User: The target is methylated-DNA--[protein]-cysteine S-methyltransferase from Armatimonadota, possibly one domain of it.

Target sequence: MDELWELVKKIPRGRVAAYGALGAALSRPVSGYLVGRMMANCPPDVPWWRVVDRHGKMVVAKRDPVAAETQRRRLENEKTEMADEDTVSPSAFIDPDLL

Starting antibody Fv, heavy (HC) and light (LC) chains each numbered sequentially: VH: QVQLQQSGAELVKPGASVKISCKASGYTFADYVMNWVKQRPGKGLEWIGQILPEEDIKNYNGKFKGKATLTADKSSSTAYMQFSSLTSEDSAVYFCARALVGFNHYLDYWGQGTTLTVSS VL: DIQMTQTTSSLSASLGDRVSISCRASQDVGRNLNWYQQKPDGTVKLLIHYADQLHSGVPSRFSGSGFGTDYSLTITNLEQEDIATYFCQQNKFELRTFGAGTKLEIK

A model of the two together, with the target as the first chain:
Amino acid sequence: MDELWELVKKIPRGRVAAYGALGAALSRPVSGYLVGRMMANCPPDVPWWRVVDRHGKMVVAKRDPVAAETQRRRLENEKTEMADEDTVSPSAFIDPDLL
Amino acid sequence: QVQLQQSGAELVKPGASVKISCKASGYTFADYVMNWVKQRPGKGLEWIGQILPEEDIKNYNGKFKGKATLTADKSSSTAYMQFSSLTSEDSAVYFCARALVGFNHYLDYWGQGTTLTVSS
Amino acid sequence: DIQMTQTTSSLSASLGDRVSISCRASQDVGRNLNWYQQKPDGTVKLLIHYADQLHSGVPSRFSGSGFGTDYSLTITNLEQEDIATYFCQQNKFELRTFGAGTKLEIK
């Protein structure tokens, strides 16, 4: 899904977007659940680590510890505001419709 | 063209150590997770672990913690797996295999395999 | 740990046949199920990921189906090059696990 990849590429450093918000912003809107499934094939040049659930949780941790640690480190290196060690702050979220 | 070229067969004695290499070409080595898989006749395939070379992040099957050590050299695009304290149970074919980082966990390209024989 | 069961260890079929290879997971893995082909020379290729997604360059006579715990790999118009062992593998959980394999022979 090239449209999804282009939208994710527009998320700025230090900011994140929720799966559901990304799905709603597509020209043919889809659920956050479907966005999550599509992200399984995300190309390496797309900043996939900037996509989190609506609560700021990095849900990748459930399936792949390497991916989870990578996501956490990249968000920290981008100075993304965190509510705690594992939760992105609400202040870091952007609305994909404004991209 | 993506290619994973593994080092040649090894014949070693019990108690020895061995280091198997997997040289990658045709893609940006640091951007993909390198996985290792053990194949013994009659025992099927076992996932050993994975390494993301860019951040040097590793994850092991608990069965292989303390037995296998994964490393990577970004400058030579080469992943390594080192075994210590070898026994006959370690005799197998070992594969390296690539996966995308992130939500993707399937192994899209495999090396040719390296046969390890541990014999007294 | 999730056990992956391929109850048929070997199959024998004729050129042009249609065959199906079964795989069962001990727990629900959804669509997180992949199929690999290992040729007699030992080389391994990805055929199908996410239960039914054909990997790039794989002939369309290969297809996958299934959801939850029961999965199939189907090969139509069998060709000589399809002589191989086929493995399923689940990747829903951190510890990836494989089936024991199904060896396909052509008579």

Model: Nothing here is measured; every structure and effect on binding is a model's prediction.

User: HC Glu55 makes a backbone hydrogen bond with target Arg73, and LC Tyr50 rests on target Arg37. Is predicted binding better after HC E55D and LC Y50V, or not?

Model: Not better; about unchanged, so the start remains the running best. Asp55 keeps the bond, while Val50 only grazes target Ala40 and Asn41. The tyrosine ring seems dispensable here.

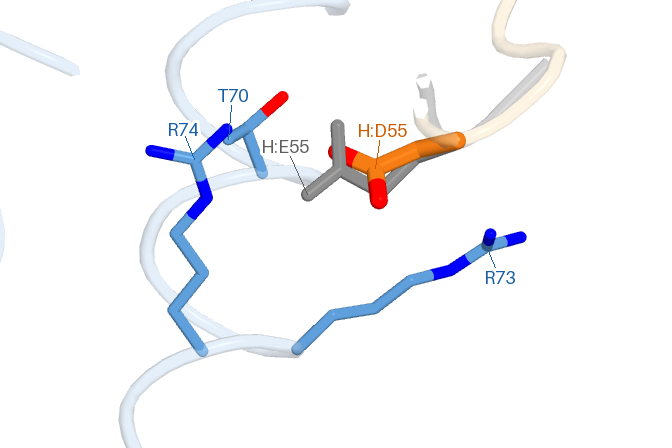
HC E55D near target Thr70, Arg73 and Arg74, with the old side chain gray, the new orange and target residues blue. Only one of the repeated predictions is pictured each time, with dashes for its possible hydrogen bonds; the description keeps to bonds found in a majority of the models.

User: HC Tyr106 brushes target Asn41, and LC Arg96 forms a salt bridge with target Asp64. Is the HC Y106R, LC R96W variant predicted to be the better binder?

Model: Yes, predicted better, and it becomes the running best. Arg106 hydrogen-bonds to the target's Ala40 backbone. Trp96 covers target Asp64 and bonds to the Arg63 backbone. Together these apparently outweigh the lost salt bridge.

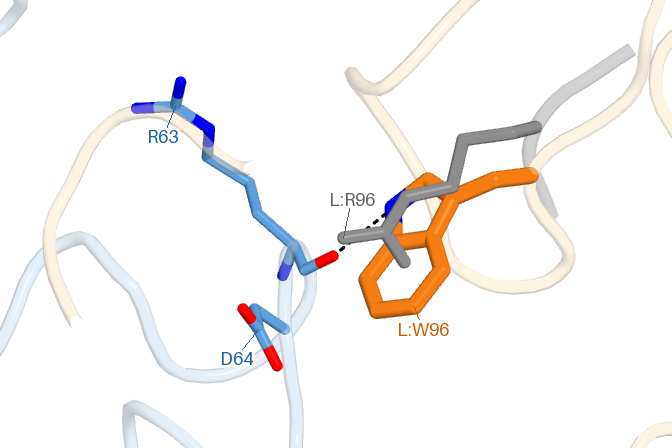
LC R96W with target Arg63 and Asp64.

User: HC Val33 contacts target Val66, and HC Val101 contacts target Trp48, Ala67 and Thr70. How would binding shift with HC V33I and V101L?

Model: It would likely weaken. The larger residues reach no new partners, and HC Asn104 loses its bond to the target's Ala40 backbone. Extra bulk may nudge the loop aside.

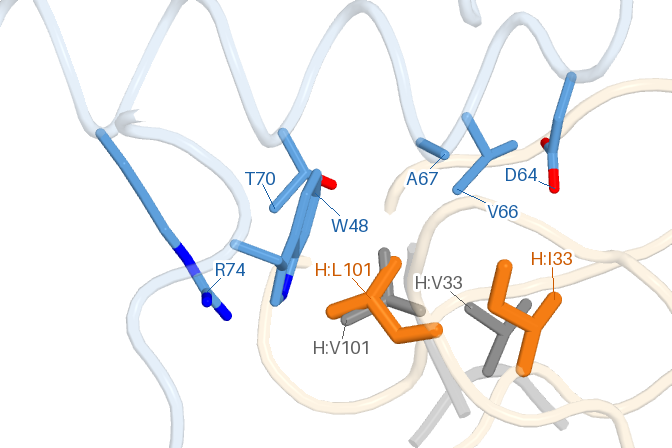
HC V33I and V101L with target Trp48, Val66, Ala67 and Thr70.

User: LC Gly30 has no lasting contact, and LC Asn32 hydrogen-bonds to target Arg63. What happens to affinity with LC G30D and N32Y?

Model: Predicted affinity rises sharply, making this the running best. Asp30 hydrogen-bonds to target Tyr33. Tyr32 keeps the Arg63 bond and also lies against that arginine, as aromatic rings often do. Either edit could drive the gain.

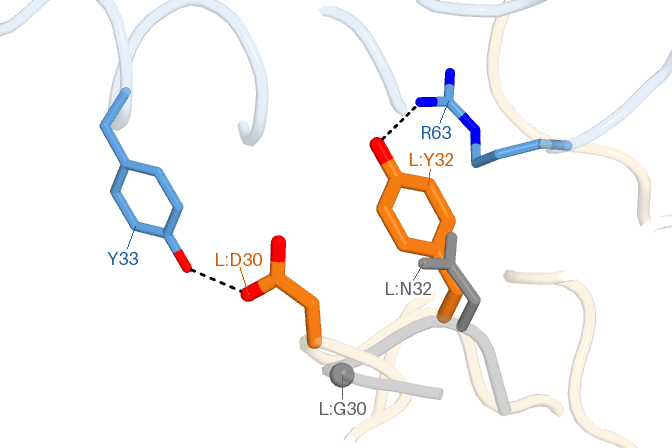
LC G30D and N32Y with target Tyr33 and Arg63.

User: HC Val33 sits on target Val66, and HC His105 skims target Asp64. Quick check on HC V33I with H105L: gain, loss or wash?

Model: A large predicted loss. Ile33 keeps its contact, but Leu105 puts hydrocarbon against the Asp64 carboxylate, probably a poor match. HC Phe103, HC Asn104 and LC Asp30 also lose hydrogen bonds.

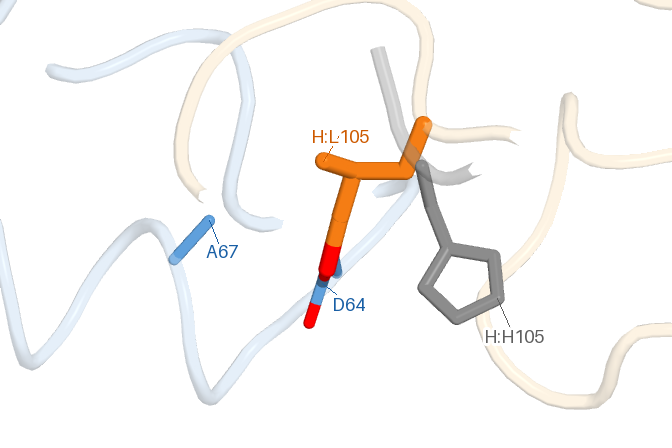
HC H105L with target Asp64 and Ala67.

User: LC Lys92 lies against target Arg63, and LC Glu94 against target Pro65. Is predicted binding better after LC K92D and E94S, or not?

Model: It's much worse, although Asp92 forms a salt bridge with target Lys62 and Ser94 stays on Pro65. HC Phe103 loses its backbone bond to target Arg63, but which edit does the harm is unclear.

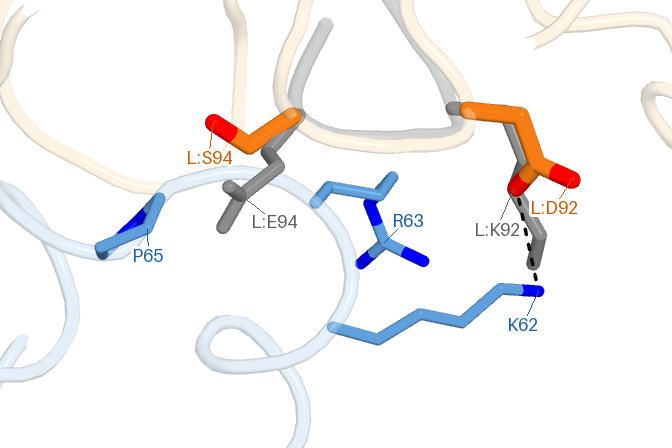
LC K92D and E94S with target Lys62, Arg63 and Pro65.

User: HC Ala99 has no steady partner, while LC Glu94 touches target Pro65. Is HC A99Q with LC E94S predicted to bind better?

Model: No, predicted far worse. Gln99 hydrogen-bonds to target Asp64 and Ser94 makes a backbone bond with target Lys62, but LC Tyr32 loses its bond to target Arg63. New hydrogen bonds need not mean a net gain.

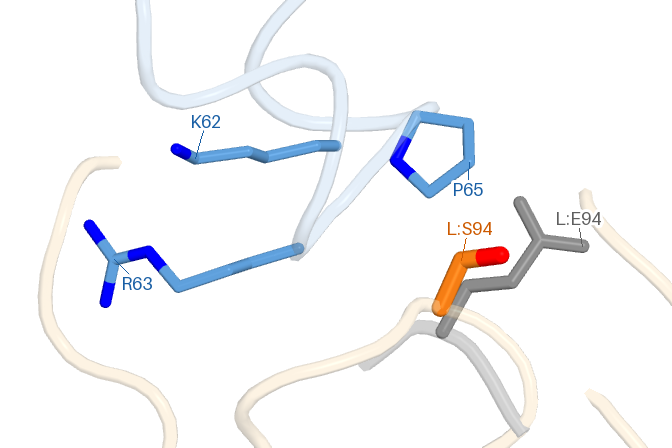
LC E94S with target Lys62, Arg63 and Pro65.

User: HC Asp31 grazes target Arg74, and LC Phe93 grazes target Lys62 and Arg63. How would binding shift with HC D31N and LC F93D?

Model: It would likely weaken greatly. Asn31 only brushes target Pro44, and Asp93 forms no salt bridge with its basic neighbors. HC Phe103, HC Asn104 and LC Asp30 lose hydrogen bonds, perhaps because the loops resettle.

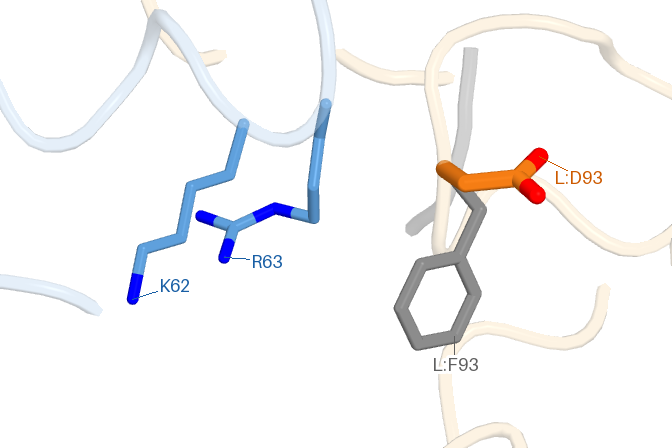
LC F93D with target Lys62 and Arg63.

User: HC Leu100 rests on target Pro44, and LC Asp52 makes no stable contact. What happens to affinity with HC L100F and LC D52E?

Model: Predicted affinity falls steeply. Phe100 keeps Pro44 and adds target Trp48, while Glu52 still has no partner. These contacts don't explain the drop.

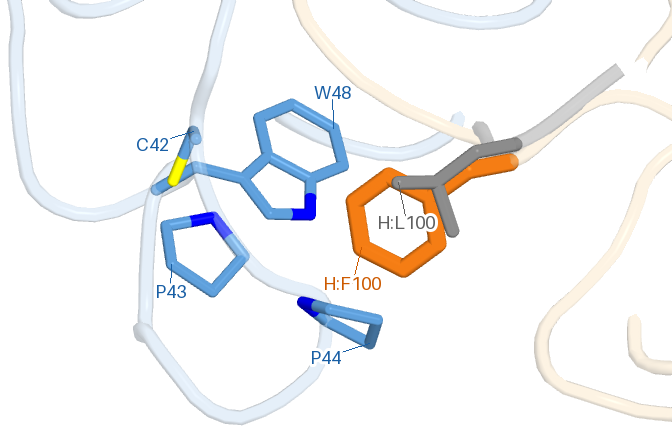
HC L100F with target Cys42, Pro43, Pro44 and Trp48.

User: HC Gly102 lies near target Trp48, Val60, Asp64 and Ala67. HC Phe103 nestles against target Tyr19, Met39, Trp48 and Val60, with a backbone bond to Arg63. HC G102I with F103H: gain, loss or wash?

Model: A large predicted loss, with no reliable binding arrangement. Plausibly isoleucine crowds the glycine's spot, or polar histidine suits the hydrophobic pocket poorly.

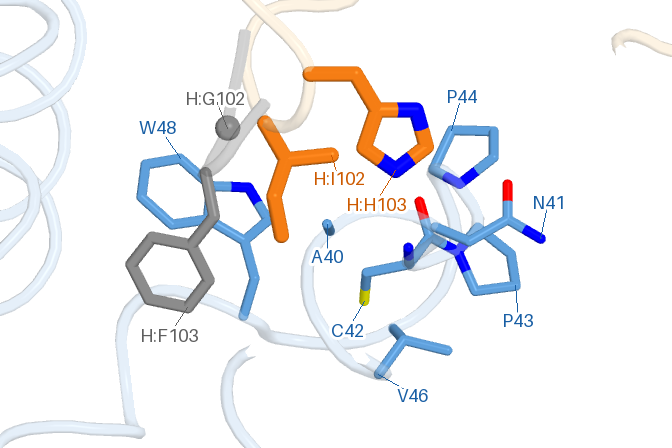
HC G102I and F103H laid onto the earlier design's pose, near target Ala40, Pro44 and Trp48.

User: LC Arg31 lies against the like-charged target Arg37, and LC Glu94 against target Pro65. Is predicted binding better after LC R31K and E94S, or not?

Model: It's much worse. Lys31 keeps the charge conflict without the packing. Ser94 again bonds to the target's Lys62 backbone as LC Tyr32 loses its Arg63 bond. E94S recurs in three large losses, so removing an acid near these basic target residues is suspect, though never tested alone.

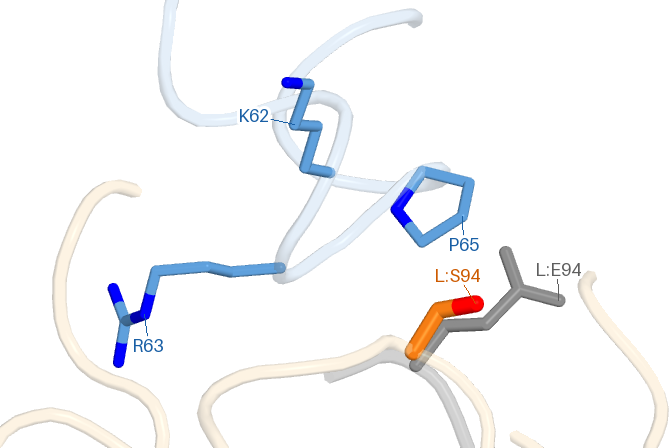
LC E94S with target Lys62, Arg63 and Pro65.

User: LC Tyr50 covers target Arg37 and Ala40, and LC Lys92 touches target Arg63. Is the LC Y50Q, K92D variant predicted to be the better binder?

Model: Yes, predicted better; it is the new running best. Gln50 hydrogen-bonds with Arg37, including its backbone. Asp92 forms salt bridges with target Lys62 and Arg63, probably turning repulsion into attraction, and HC His105 gains a bond to target Asp64. This casts further suspicion on E94S in the earlier K92D pairing.

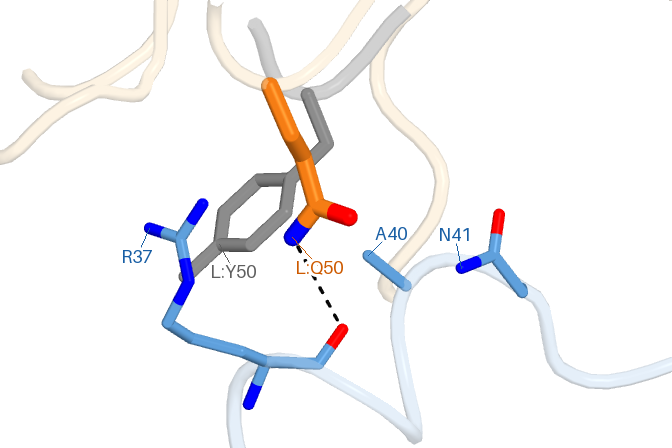
LC Y50Q with target Arg37, Ala40 and Asn41.

User: HC Asn104 bonds to the target's Ala40 backbone, and LC Gln50 to target Arg37. How would binding shift with HC N104S and LC Q50Y?

Model: It would likely weaken. Ser104 seems too short to keep its bond. Tyr50 bonds to target Tyr33 and Arg37, but LC Asp30 loses its hold on Tyr33.

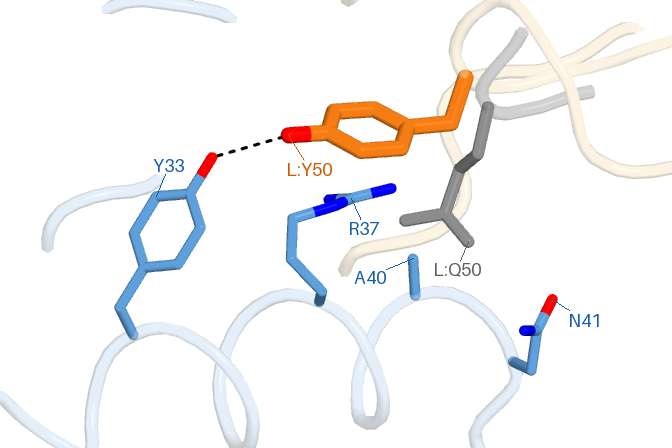
LC Q50Y with target Tyr33, Arg37, Ala40 and Asn41.

User: HC Leu52 contacts target Thr70, and LC Tyr32 lies along target Arg63. What happens to affinity with HC L52I and LC Y32F?

Model: Predicted affinity falls sharply. Ile52 trades Thr70 for target Val66, Phe32 touches target Arg37 and Arg63, and HC His105 loses its bond to target Asp64. The altered branching or missing hydroxyl may matter, but neither is isolated.

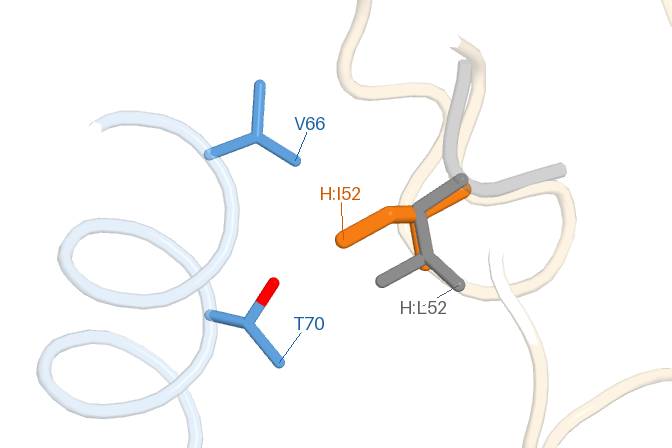
HC L52I with target Val66 and Thr70.

User: LC Tyr32 rests on target Arg63, and LC Asp92 pairs with target Lys62 and Arg63. LC Y32W with D92S: gain, loss or wash?

Model: A predicted wash, so the running best stands. Ser92 gives up both salt bridges, while Trp32 spreads across target Arg37, Ala40 and Arg63, and LC Asp30 pairs with Arg37. These changes may cancel.

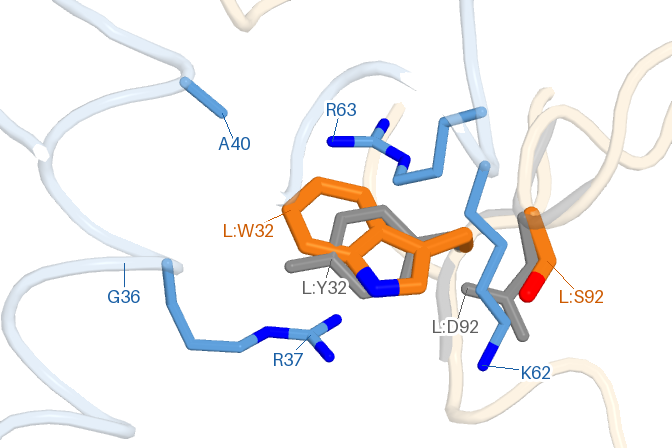
LC Y32W and D92S with target Arg37, Ala40, Lys62 and Arg63.

User: HC Val101 touches target Trp48 and Thr70, and HC Phe103 touches target Tyr19, Met39, Trp48 and Val60. Is predicted binding better after HC V101L and F103I, or not?

Model: It's worse. Leu101 exchanges Trp48 for target Ala67, and Ile103 reaches only Met39 and Trp48, probably underfilling the pocket.

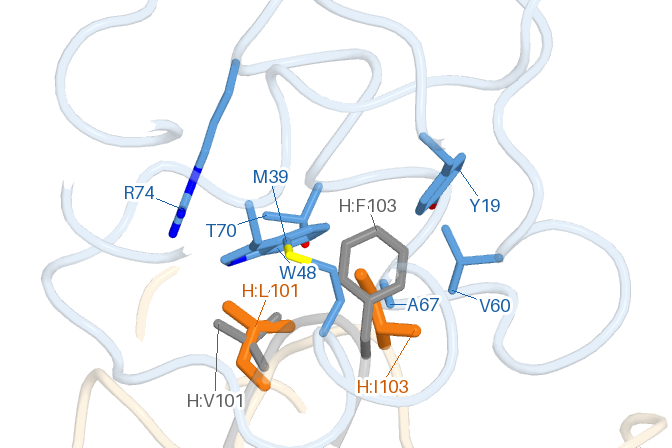
HC V101L and F103I with target Tyr19, Met39, Trp48, Val60, Ala67 and Thr70.

User: HC Leu52 sits on target Thr70, LC Gln53 lacks a steady partner, and LC Asn91 skims target Arg63. Is the HC L52Y, LC Q53E, LC N91V variant predicted to bind better?

Model: Yes, predicted better, and all three edits join the running best. Tyr52 spans target Val66 and Thr70 and hydrogen-bonds to Arg74. Glu53 bonds to target Asn41, while Val91 still only skims Arg63. The added polar reach probably helps, though the credit can't be divided.

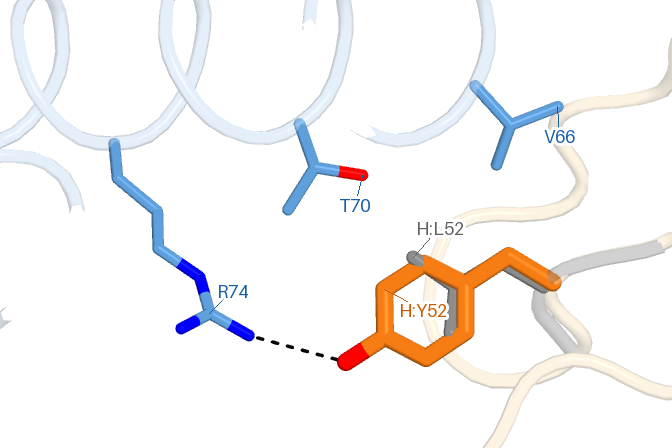
HC L52Y with target Val66, Thr70 and Arg74.

User: Which design is best overall, and what does this target want?

Model: That variant, predicted to bind far better than the start, with a confidently modelled interface. It carries HC L52Y and Y106R, plus LC G30D, N32Y, Y50Q, Q53E, N91V, K92D and R96W.

Final sequence: VH: QVQLQQSGAELVKPGASVKISCKASGYTFADYVMNWVKQRPGKGLEWIGQIYPEEDIKNYNGKFKGKATLTADKSSSTAYMQFSSLTSEDSAVYFCARALVGFNHRLDYWGQGTTLTVSS VL: DIQMTQTTSSLSASLGDRVSISCRASQDVDRYLNWYQQKPDGTVKLLIHQADELHSGVPSRFSGSGFGTDYSLTITNLEQEDIATYFCQQVDFELWTFGAGTKLEIK

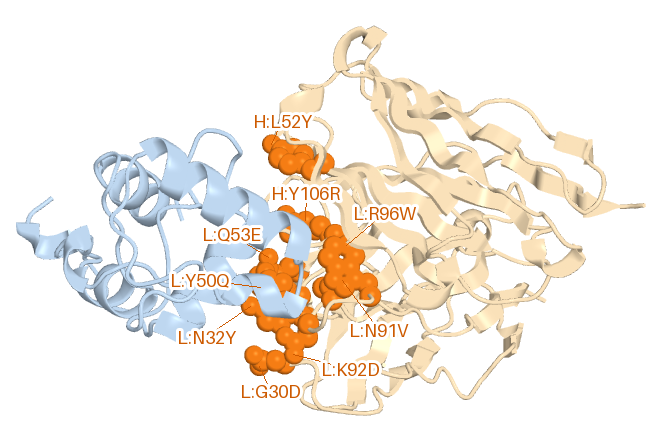
The final complex, target pale blue and binder pale orange, with side chains that differ from the start as orange spheres.

The predictions favor a closely fitted hydrophobic center: HC Leu100 on target Pro44, HC Val101 on Trp48 and Thr70, and HC Phe103 among Met39, Trp48 and Val60, with glycine at HC 102. Aromatics that can also hydrogen-bond suit HC 52, LC 32 and LC 96, against the target's Val66 to Arg74 stretch, Arg63 and Asp64.

Around these, they favor acids at LC 92 and 94 near target Lys62 and Arg63, and at HC 55 beside Arg73. Hydrogen-bonding side chains suit the rest: LC Asp30 for target Tyr33, LC Gln50 for Arg37, HC Asn104 and Arg106 for the Ala40 backbone, LC Glu53 for Asn41, and HC His105 for Asp64.

They disfavor variants that enlarge HC 33 or HC 100 to 102, replace HC Phe103, put leucine at HC 105, or put serine at HC 104 or LC 94. Since every variant combines edits, these preferences for single positions remain inferences.